# Reshaping an antibody against PPT2

The starting design is an antibody Fv that sits on a largely helical patch of human lysosomal thioesterase PPT2.

Target: SYKPVIVVHGLFDSSYSFRHLLEYINETHPGTVVTVLDLFDGRESLRPLWEQVQGFREAVVPIMAKAPQGVHLICYSQGGLVCRALLSVMDDHNVDSFISLSSPQMGQYGDTDYLKWLFPTSMRSNLYRICYSPWGQEFSICNYWHDPHHDDLYLNASSFLALINGERDHPNATVWRKNFLRVGHLVLIGGPDDGVITPWQSSFFGFYDANETVLEMEEQLVYLRDSFGLKTLLARGAIVRCPMAGISHTAWHSNRTLYETCIEPWLS

Starting design: VH: QVQLVQSGAEVKKPGSSVKVSCKASGGTFSSYAISWVRQAPGQGLEYLGYIIPIFGTTNYNEKFKGRVTITADKSTSTAYMELSSLRSEDTAVYYCARGGYDSYGYEPFDYWGQGTMVTVSS VL: DVVMTQSPLSLPVTLGQPASISCRSSQSLVYSDGNTYLYWFQQRPGQSPRRLIYKVSNRDSGVPDRFSGSGSGTDFTLKISRVEAEDVGVYYCMQGTQWPFTFGQGTKLEIK

Predicted starting complex, target first:
Amino acid sequence: SYKPVIVVHGLFDSSYSFRHLLEYINETHPGTVVTVLDLFDGRESLRPLWEQVQGFREAVVPIMAKAPQGVHLICYSQGGLVCRALLSVMDDHNVDSFISLSSPQMGQYGDTDYLKWLFPTSMRSNLYRICYSPWGQEFSICNYWHDPHHDDLYLNASSFLALINGERDHPNATVWRKNFLRVGHLVLIGGPDDGVITPWQSSFFGFYDANETVLEMEEQLVYLRDSFGLKTLLARGAIVRCPMAGISHTAWHSNRTLYETCIEPWLS
Amino acid sequence: QVQLVQSGAEVKKPGSSVKVSCKASGGTFSSYAISWVRQAPGQGLEYLGYIIPIFGTTNYNEKFKGRVTITADKSTSTAYMELSSLRSEDTAVYYCARGGYDSYGYEPFDYWGQGTMVTVSS
Amino acid sequence: DVVMTQSPLSLPVTLGQPASISCRSSQSLVYSDGNTYLYWFQQRPGQSPRRLIYKVSNRDSGVPDRFSGSGSGTDFTLKISRVEAEDVGVYYCMQGTQWPFTFGQGTKLEIK
């Protein structure tokens, strides 16, 4: 029989968005127990990410307990950050495949569709001022906002991303790395036509330098220092990179070719 | 020069609702925290909540959860605070305030409205 | 919630003399970014509050240099080196480190 699958949604999202993904799993892996977690839906997805991590932790514990052989995580967009933090804070998780579906793993520095309703001009160059304050850090978007032109503010003010990336010292960093390294596979999915994740290479742990030139995962300090285990996982052959062009941000969980190519092989 | 102008004083009966407006002029609105603070007669200041209109969402003090709603209209640069199920203890001056940016970053409560007296009496 | 305790609550002062107001928080106000989000406000009779000091010791534009803020961790002080008639009012400290952000009870400064 197949390991249970736990699905974690993204910003302004809900469990309904995954109905096609559920169909694909049922077709290729009949009998698989799939749980799409129905927490922090819609505007609740703007709650601080540590609050969301705690809530999702409480929900996954009984599922993992019933499956001593392990589980898989499929985590979409903002949900991929929630899941990575979850794997760091849980010393008893039994996750085999962590499937990160177009998630801003190194942060976000771009206008998204929901921000276009708010700005007559580009706001990415100005958002750092409120995001890197206690008032802004009360909202999830600011928890992973990463302005490459104000890296000093990011490193000091980020209450979430800089910590789980090991970019700022934290007393739990060693334990978090140990816990994250218990994962069997890290499957990174994303692509150049996403339209929301900026830069799209954030889904593969790439990100901008100060000149907005993308540095890939292996060029990032967090990789080179092995801050939370990326270098170790790569050396084990545990990192799978599955880029796919032609898929917009809202289509990752409803594209059959993407599922068959990038997700299906990892749902043992 | 930023100015915050609030709607006029209100007298309300217990159990009703009040909606106070706060209009900003002379500056931008959407990328700041717009805060609501009240002051009962002879008492100190109490934070109700704030909105950052650029995110379209709010942070509320749990003490007022379920009774307070804060909204903003970016096209008119106006924020609103609505308090429902009014009690005599809600009699207070209600202030809006906007933050500001300086060379050191974001700072709260840079500009204050003139205050709106809400009196709840039977 | 972080409790902000001011002392004294009433402060009669002779014109031209110094004044000192204490503010204590129930937990450290040092945020994860290393900043201390402690603010001081002045409310003159019949007026809206006005920010005087941000982040412990930084005077706002237009605030006379006779006002100064100091402190760290949980203990903070607002000082007025020479009280003037225009300084009459209520002074509040506020913390901006942990939501909900909270104010002290206020200190009423009067000329005796």
């Amino acid at each position: 029989s197949y390991k249970p699958v736990i699905v974690v949604h993204g910003l302004f999202d809900s469990s309904y968005s995954f109905r096609h993904l559920l169909e694909y799993i049922n077709e290729t892996h009949p009998g698989t127990v799939v749980t799409v977690l129905d927490l922090f839906d819609g505007r609740e997805s703007l709650r601080p990410l540590w609050e969301q991590v705690q809530g999702f932790r409480e929900a996954v514990v009984p599922i993992m307990a019933k499956a001593p052989q392990g589980v898989h995580l499929i985590c979409y967009s903002q949900g991929g950050l929630v899941c990575r933090a979850l794997l760091s804070v849980m010393d008893d998780h039994n996750v085999d495949s962590f499937i990160s579906l177009s998630s801003p793993q190194m942060g976000q520095y771009g206008d998204t569709d929901y921000l276009k309703w708010l700005f007559p001009t580009s706001m990415r160059s100005n958002l750092y001022r409120i995001c890197y304050s206690p008032w802004g850090q009360e909202f999830s978007i600011c928890n992973y906002w990463h302005d490459p032109h104000h890296d000093d503010l990011y490193l000091n003010a980020s209450s979430f991303l800089a910590l789980i990336n090991g970019e700022r010292d934290h007393p739990n960093a060693t334990v978090w790395r140990k816990n994250f390294l218990r994962v069997g596979h890290l499957v990174l999915i994303g692509g150049p036509d996403d339209g929301v994740i900026t830069p799209w290479q954030s889904s593969f742990f790439g990100f901008y330098d100060a000149n907005e030139t993308v540095l890939e995962m292996e060029e990032q300090l967090v990789y080179l220092r092995d801050s939370f285990g990326l270098k170790t996982l790569l050396a084990r052959g545990a990192i799978v990179r599955c880029p796919m062009a032609g898929i917009s941000h809202t289509a990752w969980h409803s594209n059959r070719t993407l599922y068959e190519t990038c997700i299906e092989p990892w749902l043992s | 020069q930023v100015q915050l102008v609030q709607s006029g004083a209100e007298v309300k009966k217990p159990g009703s609702s009040v909606k106070v407006s706060c209009k900003a002029s002379g500056g931008t609105f959407s990328s700041y925290a717009i805060s609501w603070v009240r002051q009962a007669p002879g008492q100190g200041l109490e934070y109700l909540g704030y909105i950052i209109p650029i995110f379209g969402t709010t942070n509320y003090n749990e003490k007022f959860k379920g009774r307070v709603t804060i909204t903003a209209d970016k096209s008119t640069s106006t924020a609103y605070m609505e308090l429902s199920s009014l009690r005599s203890e809600d009699t207070a001056v209600y202030y809006c305030a906007r933050g500001g940016y300086d060379s050191y970053g974001y700072e709260p409560f840079d500009y204050w409205g003139q205050g709106t007296m809400v009196t709840v009496s039977s | 919630d972080v409790v902000m305790t001011q002392s004294p609550l009433s402060l009669p002062v002779t014109l031209g003399q110094p004044a000192s107001i204490s503010c204590r928080s129930s937990q450290s106000l040092v945020y994860s970014d290393g900043n201390t989000y402690l603010y001081w406000f002045q409310q003159r009779p019949g007026q809206s509050p006005r920010r005087l000091i941000y982040k412990v010791s930084n005077r706002d534009s237009g605030v006379p240099d006779r006002f100064s803020g100091s402190g760290s961790g949980t203990d903070f002080t607002l000082k007025i080196s020479r009280v003037e008639a225009e300084d009459v009012g209520v002074y509040y400290c506020m913390q901006g480190t942990q939501w909900p952000f909270t104010f002290g009870q206020g200190t009423k400064l009067e000329i005796k």

Numbering runs sequentially along each chain. Antibody residues are marked heavy or light; all others are the target's.

Both chains surround W135, which hydrogen-bonds to heavy Y47 and heavy Y50. The second heavy loop covers F139, while light-chain aromatics meet P134. All structures and binding effects here are computed, and none has been tested experimentally. Each design modifies the best so far, the incumbent, and is compared with it.

## Heavy F55A, heavy P108Y, light D33N, light Y39F

Heavy F55 touches L127, F139 and C142; heavy P108 and light Y39 flank W135; light D33 meets N156 and A157. Is the prediction a gain, a loss or a wash?

A large loss. No reliable pose emerges, so contacts cannot identify the cause.

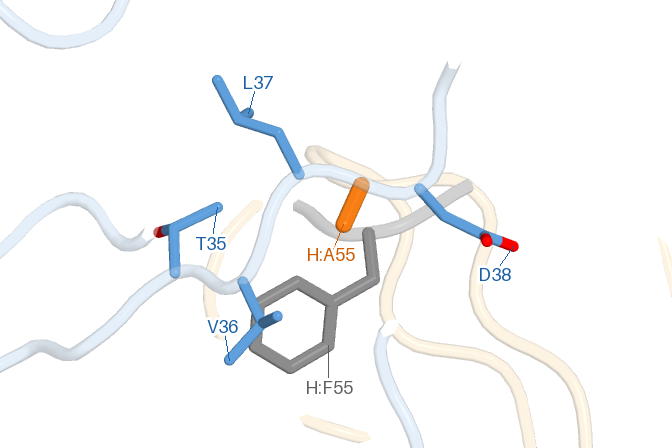
Heavy F55A near T35, V36, L37 and D38, with the old binder overlaid on the new pose (old side chain gray, new orange, target blue). Here and below, any dashes link polar atoms that lie close in one sampled model; some don't hold up in repeat predictions, and the text doesn't count them.

## Heavy S31W, heavy A33I, heavy Y106L, light M94L

Heavy S31 grazes M123 and I130, and the other three touch W135. Do these substitutions weaken or strengthen the modeled grip?

They weaken it greatly. Heavy W31 reaches F119, N126 and I130, and heavy I33 still touches W135, but both new leucines lose that tryptophan. Thinning its enclosure may be the cost.

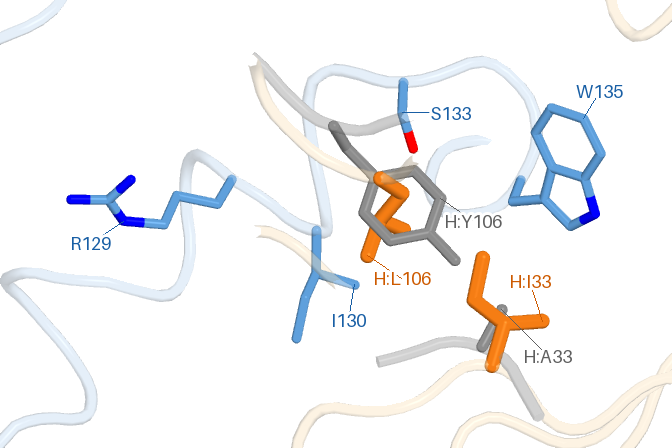
Heavy Y106L and heavy A33I with I130, S133 and W135.

## Heavy S31D, heavy Y50H, heavy T58A, heavy G100S, light Q98K

Heavy Y50 lies against W135 and F139; the others make little or no contact. Would predicted binding suffer?

No, it improves slightly, and all five substitutions carry forward. Heavy H50 keeps the hydrogen bond to W135's backbone and adds E138, while heavy D31 settles against M123. No single change can claim the credit.

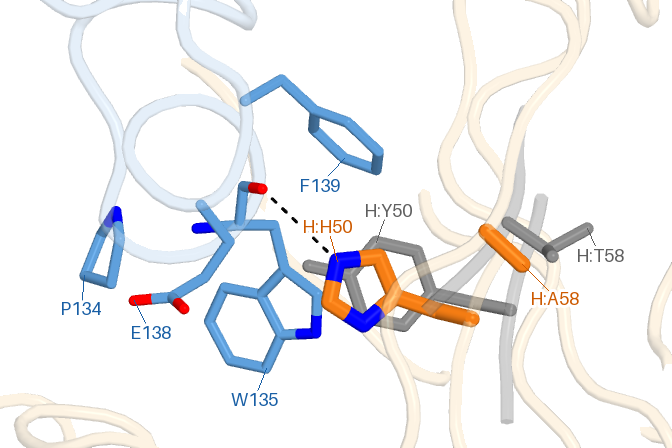
Heavy Y50H and heavy T58A with W135, E138 and F139.

## Heavy I54Y, heavy Y101W

Heavy I54 rests on F119 and M123, and heavy Y101 on R129 and I130. What is the computed verdict on enlarging both?

Detrimental. Heavy Y54 adds L115, L127 and a hydrogen bond to D111, and heavy W101 keeps the same partners. However, heavy Y106 loses W135, which may outweigh those additions.

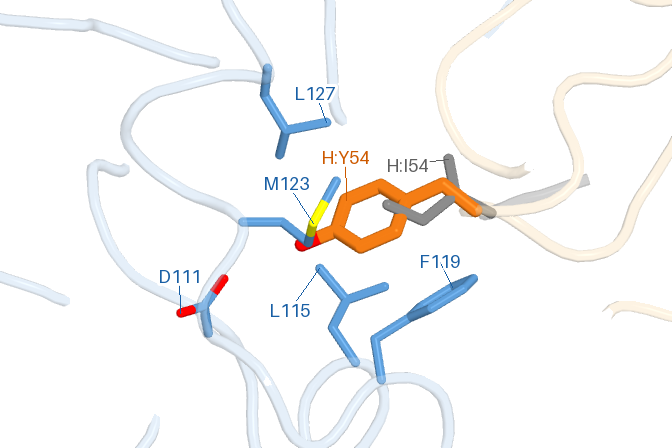
Heavy I54Y with D111, L115, F119, M123 and L127.

## Heavy Y101D, light Y31V

Heavy Y101 contacts R129 and I130, while light Y31 covers P134. Gain, loss or wash in the model?

A loss. Heavy D101 forms a salt bridge with R129, but light V31 leaves P134, and its loop loses the hydrogen bonds to N156. Aromatic rings pack well against proline, so the light-chain substitution is a plausible cause.

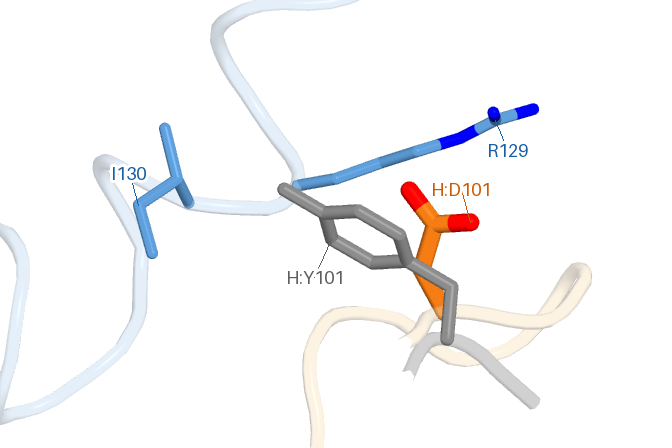
Heavy Y101D with R129 and I130.

## Heavy A33S, heavy H50Y

Both residues touch W135, and heavy H50 also meets E138 and F139. Is the grip expected to weaken or strengthen?

It strengthens, and this design becomes the incumbent. Heavy S33 has no steady contact, while heavy Y50 retains the backbone hydrogen bond and gives up E138. The larger ring may fit W135 and F139 better, though its effect is not isolated.

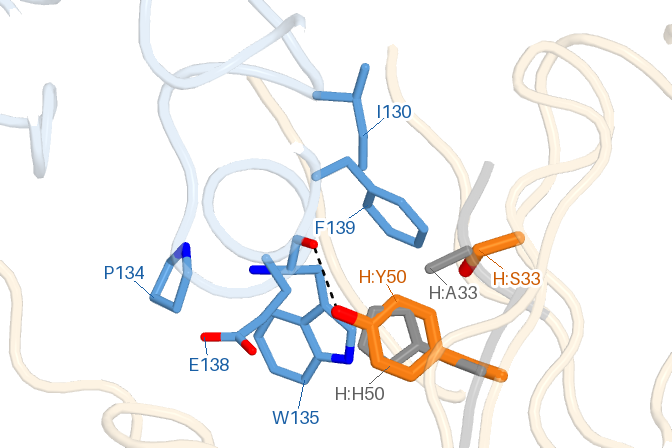
Heavy H50Y and heavy A33S with W135, E138 and F139.

## Heavy P108A

Heavy P108 borders W135. With alanine there, would modeled binding suffer?

No, it holds about steady, and the incumbent stays. Alanine still touches W135, although heavy Y47 loses its hydrogen bond. A small nonpolar side chain appears sufficient.

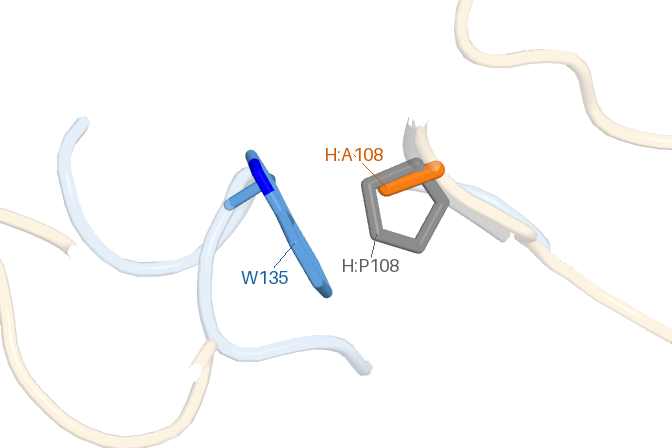
Heavy P108A with W135.

## Heavy D31M

In the incumbent, heavy D31 has no lasting target contact. What is the predicted verdict on methionine?

Neutral, so aspartate stays. Methionine reaches M123 and I130, but losses elsewhere, including heavy G56's hydrogen bond to R43, may cancel the benefit.

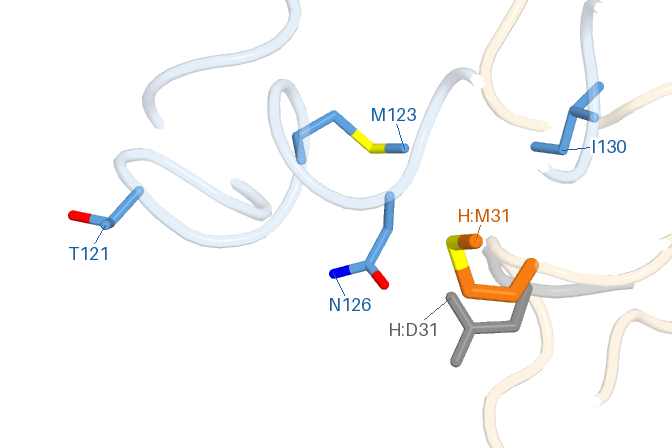
Heavy D31M with M123 and I130.

## Heavy S33A, heavy T57A

Heavy S33 lacks a steady partner, and heavy T57 sits against L46 and F139. Do two alanines compute as a gain, a loss or a wash?

A gain, and both carry forward. Heavy A33 regains W135, though light Y39 loses it, and heavy A57 keeps L46 and F139. Small methyl groups probably suit these nonpolar surfaces, but the two effects cannot be separated.

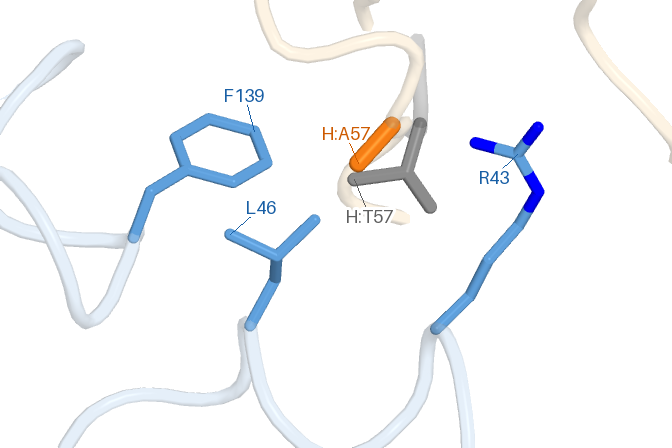
Heavy T57A with R43, L46 and F139.

## Heavy A57T, heavy N59E

Heavy A57 touches L46 and F139, and heavy N59 hydrogen-bonds to R47 and E138. Does this pair weaken or strengthen the predicted hold?

It weakens it. Threonine keeps the same partners, while glutamate forms a salt bridge with R47 but sits close to negatively charged E138. That repulsion is a likely cause.

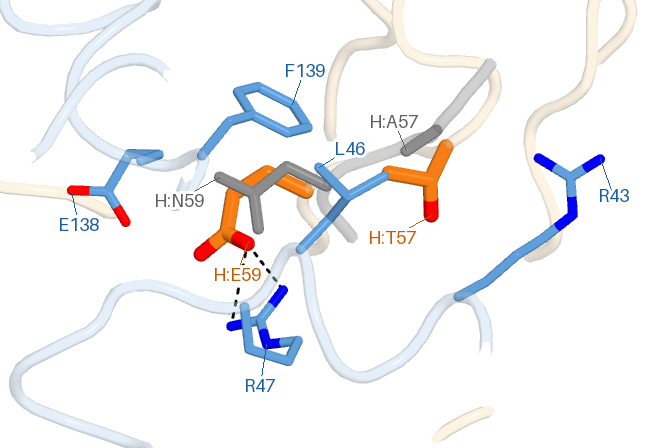
Heavy N59E and heavy A57T with L46, R47, E138 and F139.

## Heavy A57T, heavy S103D

Heavy A57 lies on L46 and F139, whereas heavy S103 has no regular partner. Would binding be expected to suffer?

No, it stays about level, and the incumbent remains. Threonine adds R43, and aspartate finds no stable contact. Threonine thus seems tolerated, pointing to glutamate as the previous design's problem.

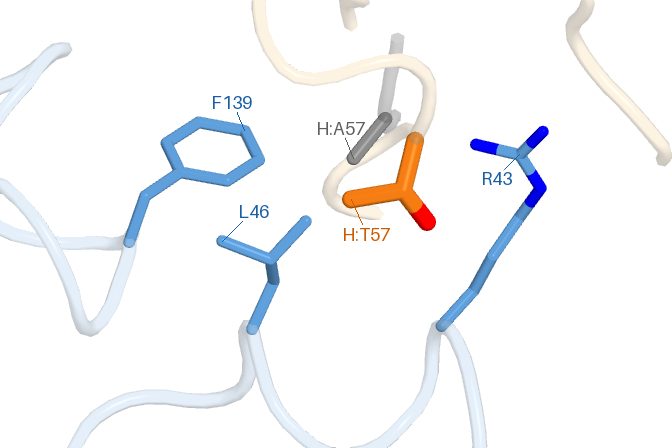
Heavy A57T with R43, L46 and F139.

## Heavy A57Q, heavy N59R, heavy Y104T

Heavy A57 meets L46 and F139, heavy N59 links R47 and E138, and heavy Y104 brushes Y128 and L153. What is the modeled verdict?

Neutral, and none is kept. Glutamine hydrogen-bonds to R43's backbone, and threonine makes no steady contact. Arginine forms salt bridges with E51 and E138 but approaches positively charged R47, so attraction and repulsion may offset each other.

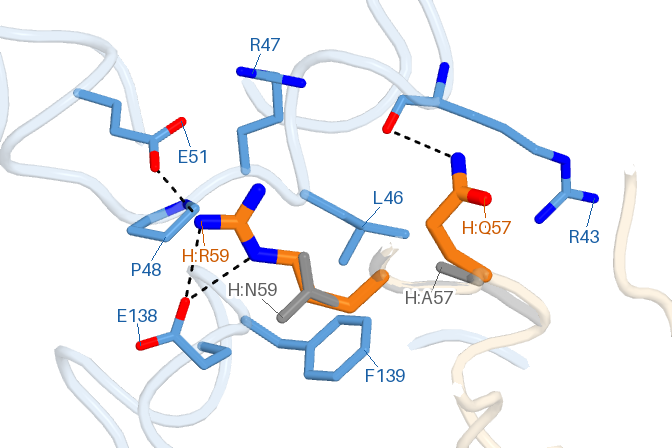
Heavy N59R and heavy A57Q with R43, R47, E51 and E138.

## Heavy Y101D

Heavy Y101 leans on R129 and I130. Is aspartate alone a predicted gain, loss or wash?

A wash, so tyrosine stays. A salt bridge with R129 seems to compensate for lost packing against I130. This further implicates light Y31V in the earlier paired loss, although the incumbent has since changed.

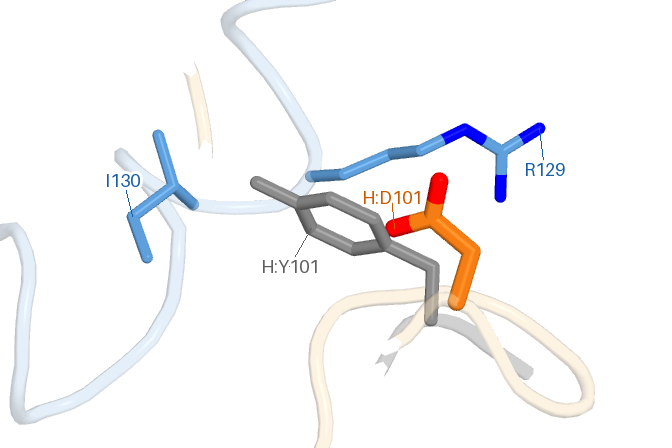
Heavy Y101D beside R129 and I130.

## Heavy Y106Q, light W99R

Heavy Y106 covers I130 and W135, and light W99 rests against E138. Does replacing these rings weaken or strengthen the computed grip?

It weakens it. Glutamine makes a backbone hydrogen bond with R129, and arginine forms salt bridges with E51 and E138. But the tyrosine's packing disappears, along with heavy Y47's hydrogen bond to W135. The new polar contacts apparently cannot make up the difference.

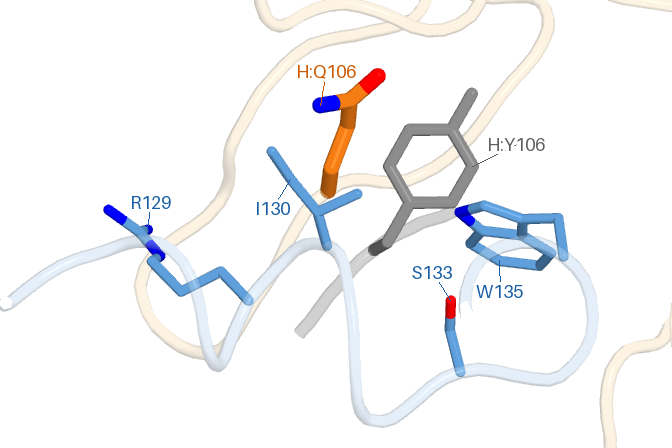
Heavy Y106Q with R129, I130, S133 and W135.

## The resulting design and what PPT2 wants

The best design overall is the incumbent established by heavy S33A and heavy T57A. It differs from the start by heavy S31D, heavy T57A, heavy T58A, heavy G100S and light Q98K. Its predicted binding is far better, and its interface is confidently modeled.

Final design: VH: QVQLVQSGAEVKKPGSSVKVSCKASGGTFSDYAISWVRQAPGQGLEYLGYIIPIFGAANYNEKFKGRVTITADKSTSTAYMELSSLRSEDTAVYYCARGSYDSYGYEPFDYWGQGTMVTVSS VL: DVVMTQSPLSLPVTLGQPASISCRSSQSLVYSDGNTYLYWFQQRPGQSPRRLIYKVSNRDSGVPDRFSGSGSGTDFTLKISRVEAEDVGVYYCMQGTKWPFTFGQGTKLEIK

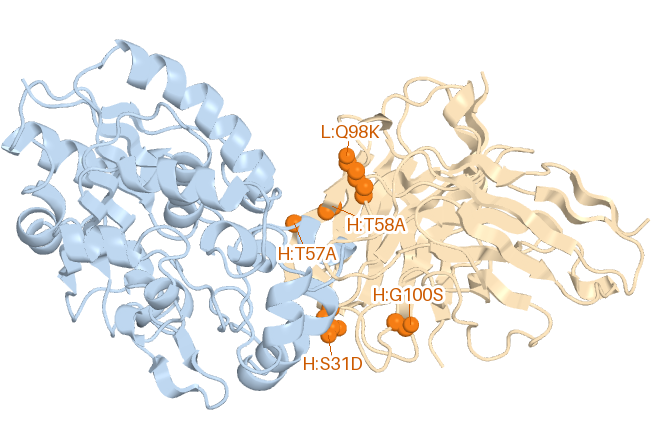
The final complex, with the target pale blue, the binder pale orange and side chains that differ from the start as orange spheres.

Above all, the predictions favor keeping W135 enclosed, with tyrosines at heavy 47, 50 and 106, small residues at heavy 33 and 108, and light M94 and light F101 alongside. They also favor aromatics against P134, notably light Y31, and nonpolar packing on F139 from heavy I52, heavy F55 and heavy A57. The first light loop adds hydrogen bonds to N156's backbone.

Between oppositely charged R47 and E138, neutral asparagine suits heavy 59; arginine appears tolerable, while glutamate is disfavored. Heavy 31 accepts aspartate or methionine, and heavy 101 accepts tyrosine or aspartate.

Although the evidence comes from combined substitutions, the predictions argue against enlarging the small residues beside W135, removing the rings at heavy 106 or light 31, or gaining outlying contacts at the expense of this central packing.